# Nanobody design against a bacterial CoA-binding protein

Target, a bacterial CoA-binding protein: MNPTEYGLIAVVGVSDNASKYGYKIFRDLLKAGYPVKGVNPKGGFVLGNRLYPSLDEIEKRPDLVITVIPPDATVAVIEQCNKLGIKTVWMQPGSESPAALKKAKLYGIKTVTACFMVQKGVW

Starting nanobody (numbered sequentially along the chain): QVQLQESGGGLVEAGGSLRLSCLGSGLTLSKYIIGWFRQAPGKEREFVASIDSKYDLTNYADSVKGRFTISRDNAKNTVYLQMSSLKPEDTAVYYCAGLPDKFEYVWGQGTQVTVSS

Folding the sequences together gives this model.
Amino acid sequence: MNPTEYGLIAVVGVSDNASKYGYKIFRDLLKAGYPVKGVNPKGGFVLGNRLYPSLDEIEKRPDLVITVIPPDATVAVIEQCNKLGIKTVWMQPGSESPAALKKAKLYGIKTVTACFMVQKGVW
Amino acid sequence: QVQLQESGGGLVEAGGSLRLSCLGSGLTLSKYIIGWFRQAPGKEREFVASIDSKYDLTNYADSVKGRFTISRDNAKNTVYLQMSSLKPEDTAVYYCAGLPDKFEYVWGQGTQVTVSS
Repeated sequence: MNPTEYGLIAVVGVSDNASKYGYKIFRDLLKAGYPVKGVNPKGGFVLGNRLYPSLDEIEKRPDLVITVIPPDATVAVIEQCNKLGIKTVWMQPGSESPAALKKAKLYGIKTVTACFMVQKGVW
Repeated sequence: QVQLQESGGGLVEAGGSLRLSCLGSGLTLSKYIIGWFRQAPGKEREFVASIDSKYDLTNYADSVKGRFTISRDNAKNTVYLQMSSLKPEDTAVYYCAGLPDKFEYVWGQGTQVTVSS
């Protein structure tokens, strides 16, 4: 597949814990050649890549946000996406919430509640 | 008690214009994000436009960008959708909606817009 098809991807919820899906998704998007940035409020580094504390600190606006965070945190990410003009959000299983989906709809943000890695054949 | 009421729909020729109104009762529209949606026969309801007072932002679906303008009049507690350069593809029932409670939308009853070729 064409790894630039989705533009710049931001993964919200990247962890330095290799057993967590935030780490695995970030690792495997990098390995597949996707342009991807990782977001974690604590910052840090994973696999030699800087993690940004928030979406607005990424210099180039992401075209696609993937959330790998608890449902309670996803509402705030939707509000950040609206503020930044990000129009597509993929919520990994376990990251979706009814409140986030309803708010996204009113913002005109397209949402997908599925595993990006499986649906796009990365896994 | 909380209600949204659409008005201003009708039949219009392609290339024409209409202004839809969304009147709030029991809900101060300027405090919330208010959106317009539409549903054509046999299709799912789709986003058209929204106005968000928290960030002073408007959002538009790509299909209406440059043709439709959302605005509000706080004194009348009304949100408007000015539709211009109308196409037959814009034919739908148009709804306004708000999310005053994060768990439940408030929807209007809808107003029919029919664009003839």

All structures and binding effects here were computed, and confirming them would take experiments.

## 1. Y105Q

Y105Q, in CDR3, was expected to reduce affinity sharply and was not kept. The tyrosine had rested against target K102, K105 and L106 and hydrogen-bonded to the backbone of that K102. Glutamine gave no reliable binding pose, perhaps because it lacks a broad ring to cover these side chains.

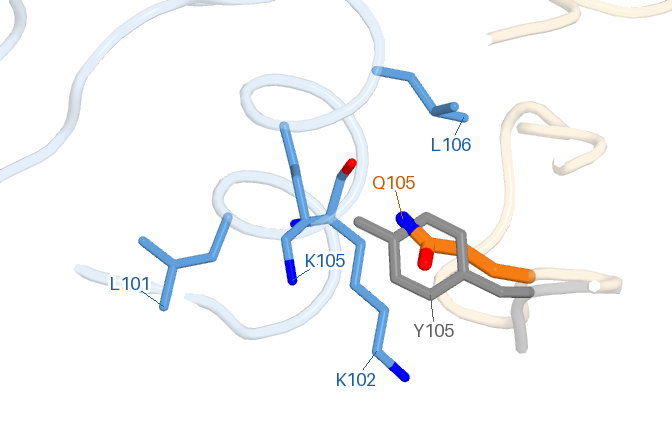
Y105Q overlaid on the earlier pose beside target K102, K105 and L106, with the old side chain gray, the new one orange and the target blue. In every panel, a dashed line is a polar contact in that particular model; some don't hold up in repeat predictions, and the text doesn't count them.

## 2. P100D

Predicted affinity increased with P100D, which entered the working design. Neither residue at this CDR3 position held a steady target contact, but binder F103 gained packing on target A99, and binder E104 formed a salt bridge with target K102. Removing the rigid proline may have let the loop settle differently.

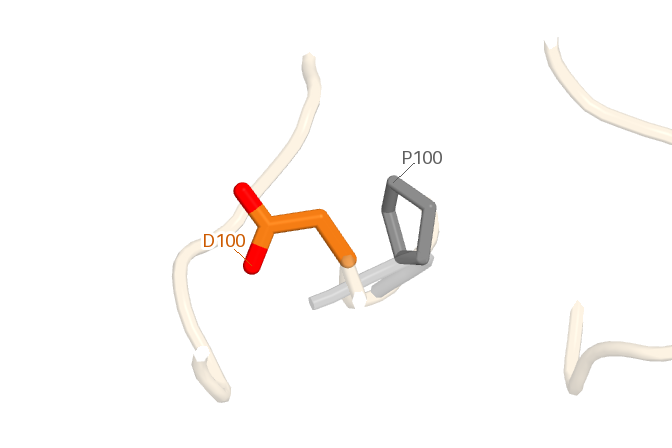
P100D, with no target residue close enough to draw.

## 3. Y105F

Y105F was computed to be favorable and was carried forward. Phenylalanine gave up the backbone hydrogen bond to target K102 but still packed on target K102, K105 and L106. The ring, lying against leucine and the hydrocarbon stems of the lysines, apparently mattered more than the hydroxyl.

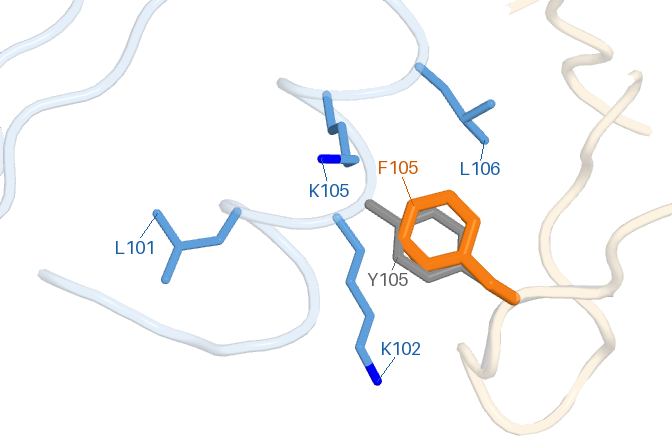
Y105F beside target K102, K105 and L106.

## 4. F105G

F105G caused a large drop in predicted affinity, so phenylalanine stayed. Glycine left no side chain to cover target K102, K105 and L106, and the complex could not be modelled with confidence.

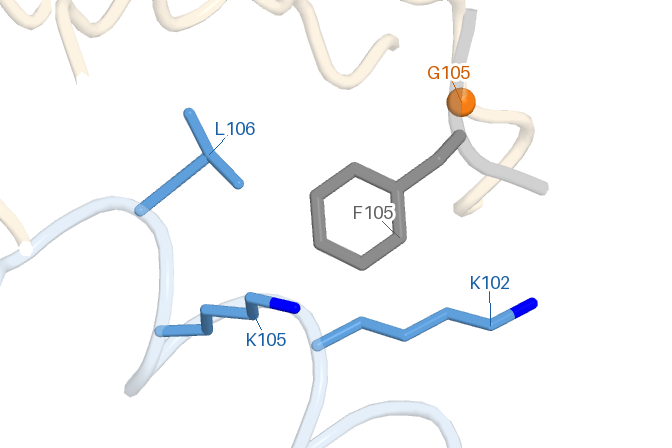
F105G beside target K102, K105 and L106.

## 5. L57E

In CDR2, L57E was computed to be strongly unfavorable and was dropped. Leucine had packed on target N82 and K83. Glutamate only hydrogen-bonded to N82, and binder Y55 also lost its packing on K83. This lysine seemed to be more useful as a nonpolar surface than as a charge partner.

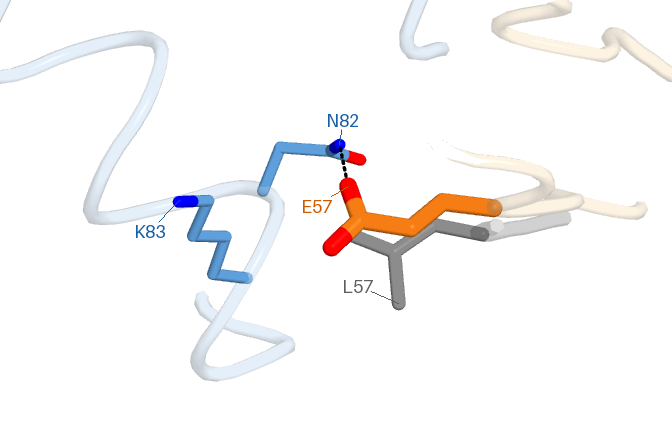
L57E beside target N82 and K83.

## 6. F103T

Predicted affinity decreased with F103T, in CDR3, and the working design stood. Threonine kept the packing on target A99 and the main-chain hydrogen bond to target K102, but no longer reached target K103. A new contact between binder F47 and target L106 apparently did not make up for the missing ring.

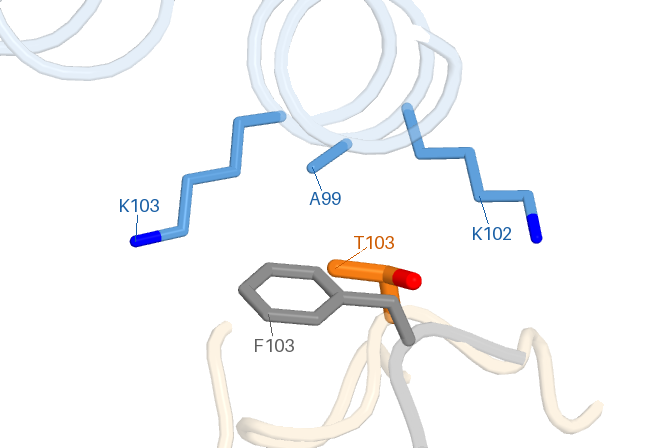
F103T beside target A99, K102 and K103.

## 7. D52N

The CDR2 substitution D52N was expected to reduce affinity greatly and was rejected. Aspartate had hydrogen-bonded to target Y107 and packed against it, whereas asparagine yielded no dependable pose. The side chains are nearly the same size, so charge or hydrogen-bonding pattern probably made the difference.

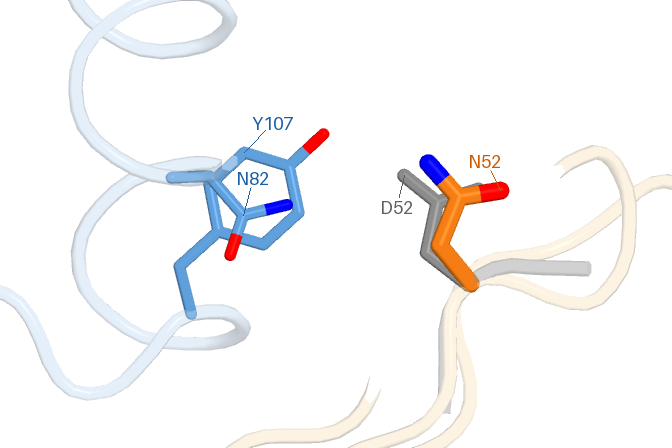
D52N overlaid on the earlier pose, with target N82 and Y107.

## 8. L99I

L99I, in CDR3, lowered predicted affinity and was set aside. Leucine had touched target K102, K103 and L106, and isoleucine lost the K103 contact. Branching closer to the backbone may have fitted the target helix less well.

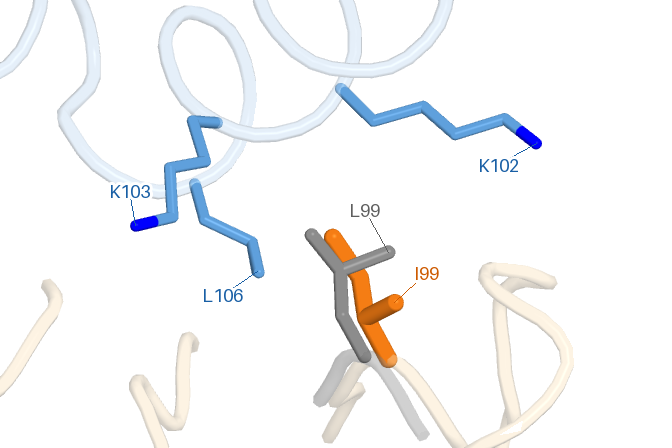
L99I beside target K102, K103 and L106.

## 9. L57F

L57F was computed to be unfavorable, and leucine remained. The ring kept the packing on target K83 but lost target N82, while binder W107 gained a contact with target K105. The predicted penalty was smaller than for glutamate, suggesting that nonpolar character helped here and that leucine had the better shape.

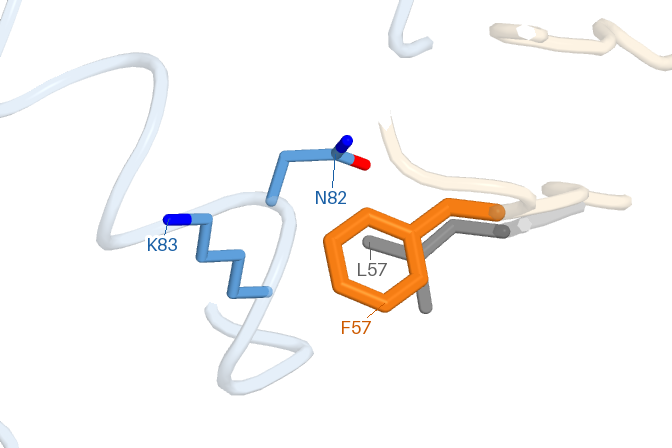
L57F beside target N82 and K83.

## 10. G35P

Predicted affinity fell steeply with G35P, in CDR1, which was discarded. Glycine had only grazed target L106, and the variant had no convincing pose. So light a contact explains little, though proline may have distorted the nanobody's backbone or crowded the site.

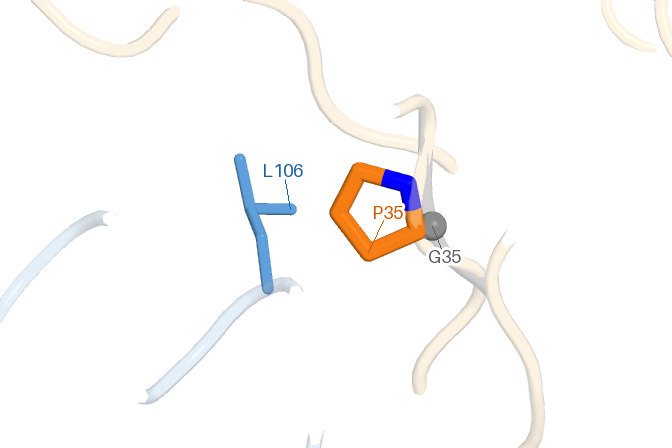
G35P overlaid on the earlier pose, with target L106.

## 11. N59T

N59T, in CDR2, was computed to be highly unfavorable and was not adopted. Asparagine had hydrogen-bonded to target N82 and lain against target Y107. With threonine the binding pose became uncertain, possibly because its shorter, branched side chain could not reproduce the amide's bond.

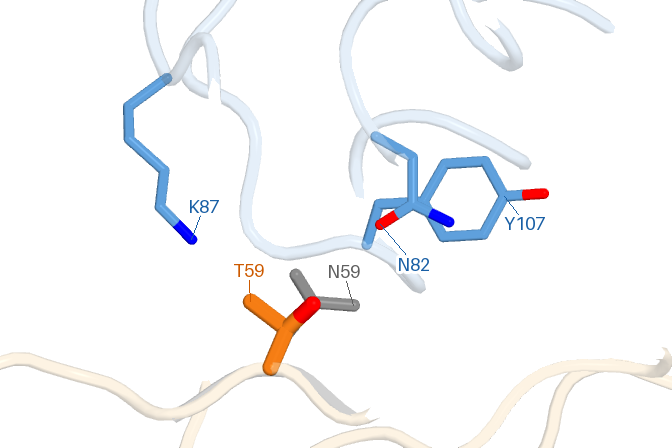
N59T overlaid on the earlier pose, with target N82, K87 and Y107.

## 12. I33D

I33D, in CDR1, was expected to enhance affinity and joined the working design. Isoleucine had packed on target K103, L106 and Y107. Aspartate still touched L106 and Y107, and added a salt bridge to K103 and a hydrogen bond to Y107, probably giving these polar groups better partners.

Contacts also shifted elsewhere. Binder F47 gained target L106, binder F103 gained target V75, and the backbone of binder Y60 hydrogen-bonded to target K87. Binder F37 left target K105, and binder S50 and D52 lost their hydrogen bonds to the target's L106 backbone and Y107, respectively.

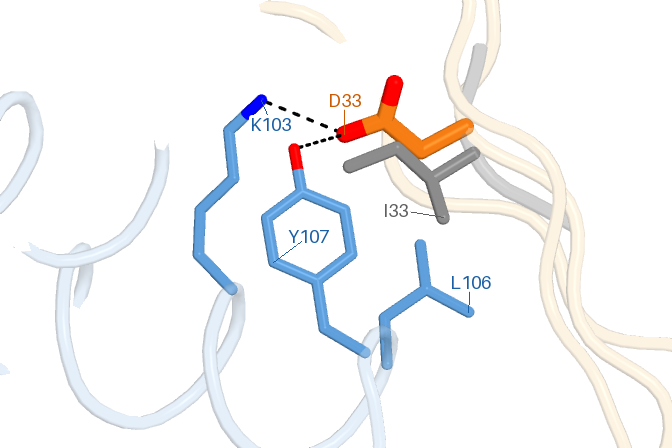
I33D beside target K103, L106 and Y107.

## 13. F103Y

F103Y left predicted affinity essentially unchanged, so phenylalanine was retained. Both rings packed on target V75, A99 and K103, with the same main-chain hydrogen bond to target K102. The hydroxyl appeared to be tolerated without adding anything.

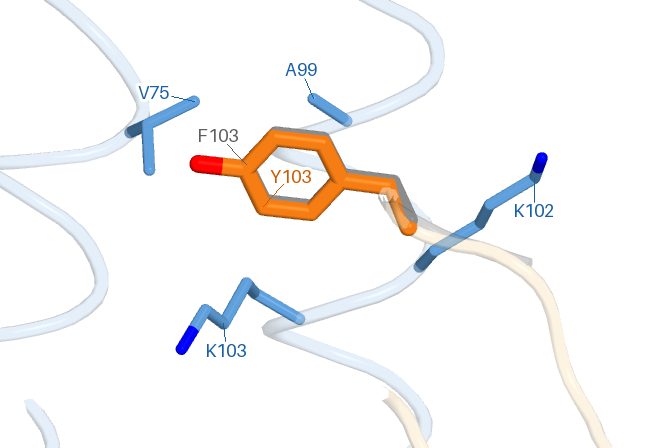
F103Y beside target V75, A99, K102 and K103.

## 14. K102G

K102G, in the binder's CDR3, was expected to reduce affinity and was left out. Neither lysine nor glycine touched the target consistently, so direct contacts did not explain the result. Glycine may have loosened the loop, and binder K65 also came close to the like-charged target K87.

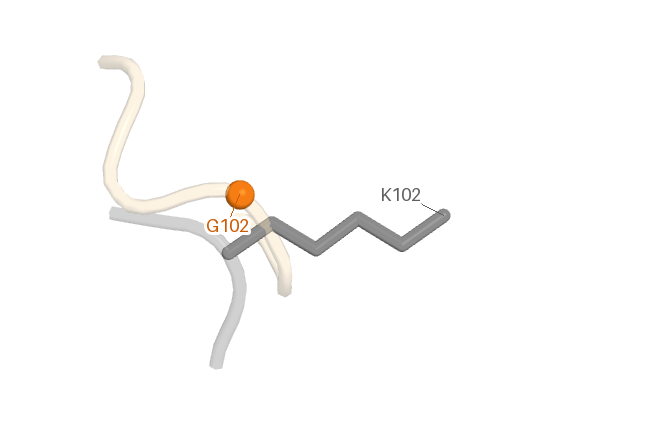
Binder K102G, with no target residue near enough to show.

## 15. F105D

Predicted affinity decreased with F105D, and phenylalanine again stayed. Aspartate traded the packing on target K102, K105 and L106 for a salt bridge with that K102, while binder F37 regained target K105. The charge pair may explain why this variant kept a pose where glutamine and glycine had not, but it did not match the ring.

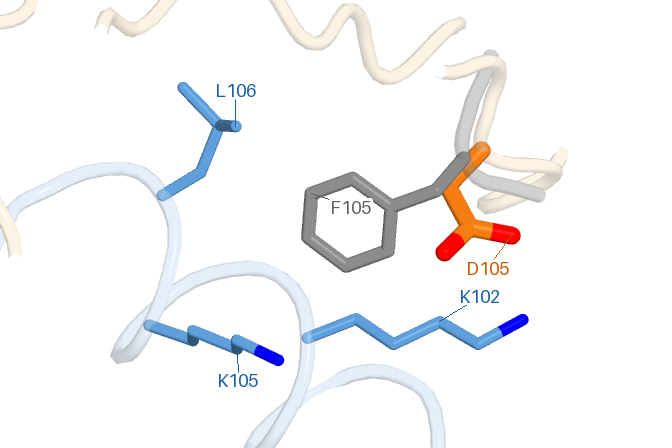
F105D beside target K102, K105 and L106.

## 16. D52F

D52F was computed to be very unfavorable and was rejected. By this step, the aspartate only brushed target N82 and Y107. Phenylalanine packed on Y107 and binder F37 reached target K105, but binder D33 and F47 lost target L106, and binder F103 lost target V75. The bulky ring may have displaced the binder, and, like asparagine, it removed a negative charge.

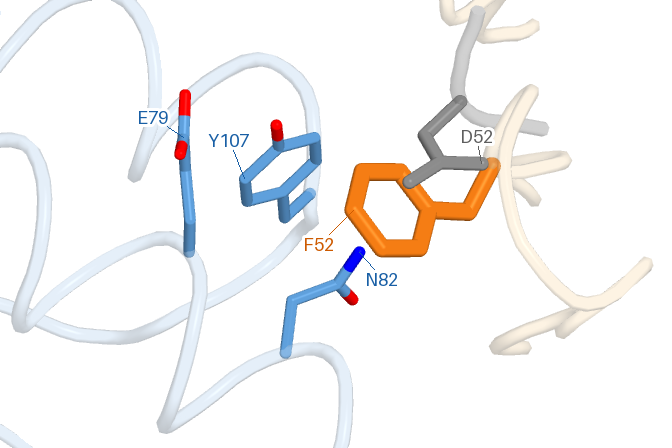
D52F with target E79, N82 and Y107.

## 17. D33E

D33E was expected to reduce affinity, so aspartate remained. Glutamate kept the same contacts with target K103, L106 and Y107. Binder F37 even gained target K105, and binder N59 a hydrogen bond to target K87. The contacts did not account for the decline, though the longer side chain may have been costlier to hold in place.

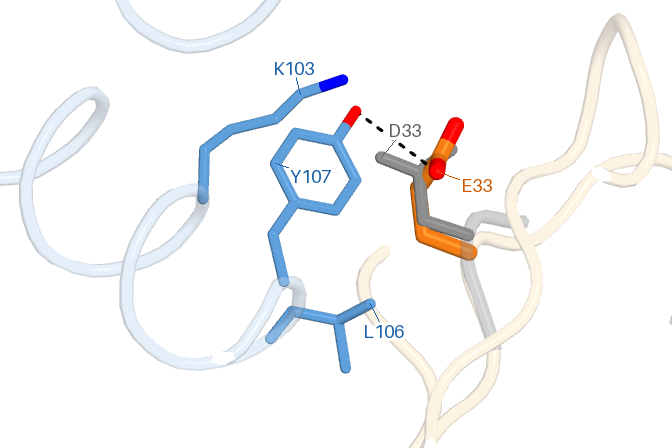
D33E beside target K103, L106 and Y107.

## 18. D33N

A large decrease in predicted affinity followed D33N, which was not kept. Asparagine preserved the hydrogen bond and packing with target Y107, but lost the salt bridge to target K103 and the contact with target L106. Binder F103 also left target V75, binder F37 gained target K105, and binder K65 approached the positive target K87. Since size barely changed, the result pointed to the value of the charge.

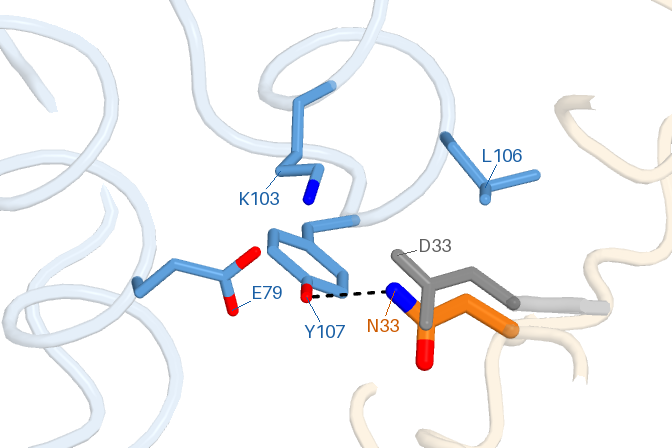
D33N with target E79, K103, L106 and Y107.

## 19. D33Y

D33Y was computed to be strongly unfavorable, leaving the working design as it was. No credible pose emerged. Tyrosine could not supply aspartate's salt bridge to target K103 and was probably too large for the space beside target L106 and Y107.

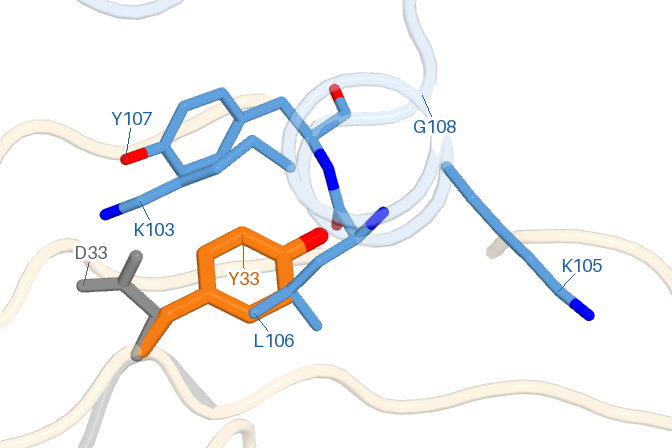
D33Y overlaid on the earlier pose, with target K103, K105, L106, Y107 and G108.

## The final design

The best design combined P100D, Y105F and I33D. Its predicted affinity was far higher than that of the start, and its interface was modelled with confidence.

Final sequence: QVQLQESGGGLVEAGGSLRLSCLGSGLTLSKYDIGWFRQAPGKEREFVASIDSKYDLTNYADSVKGRFTISRDNAKNTVYLQMSSLKPEDTAVYYCAGLDDKFEFVWGQGTQVTVSS

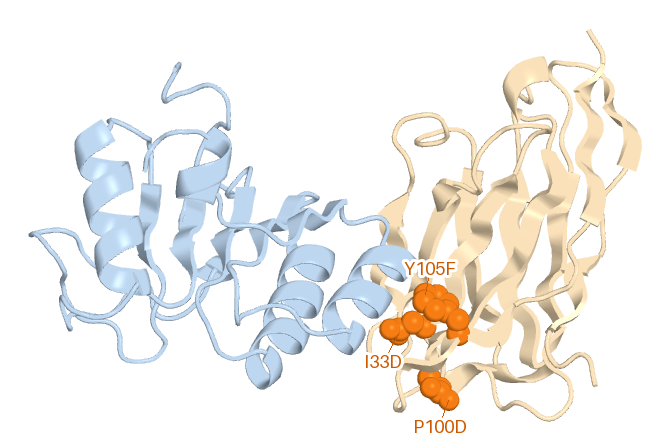
The final complex, with the target pale blue, the binder pale orange and the side chains that differ from the start as orange spheres.

## What the target wants from a binder

The predictions favored nonpolar cover over the target helix spanning A99 to Y107. Target L106 was central, touched by binder D33, F37, F47, S50, L99 and F105. In CDR3, the preferred side chains were leucine at 99, phenylalanine or tyrosine at 103, and phenylalanine at 105. Aspartate did better than proline at 100, and lysine better than glycine at 102, both apparently through indirect effects.

Polar contacts were favored at particular binder positions. Position 33 did best with a short acid, pairing with target K103 and hydrogen-bonding to target Y107. In CDR2, the predictions preferred aspartate at 52, asparagine at 59 to bond with target N82, and leucine at 57 against target K83.

The predictions argued against small or polar replacements for the CDR3 rings, bulky rings at binder positions 33 and 52, neutralizing either of those aspartates, and proline at 35. Nor was every target lysine a good place for an acid: one helped at binder position 33, but at 57 and 105 acids cost packing and lowered predicted affinity.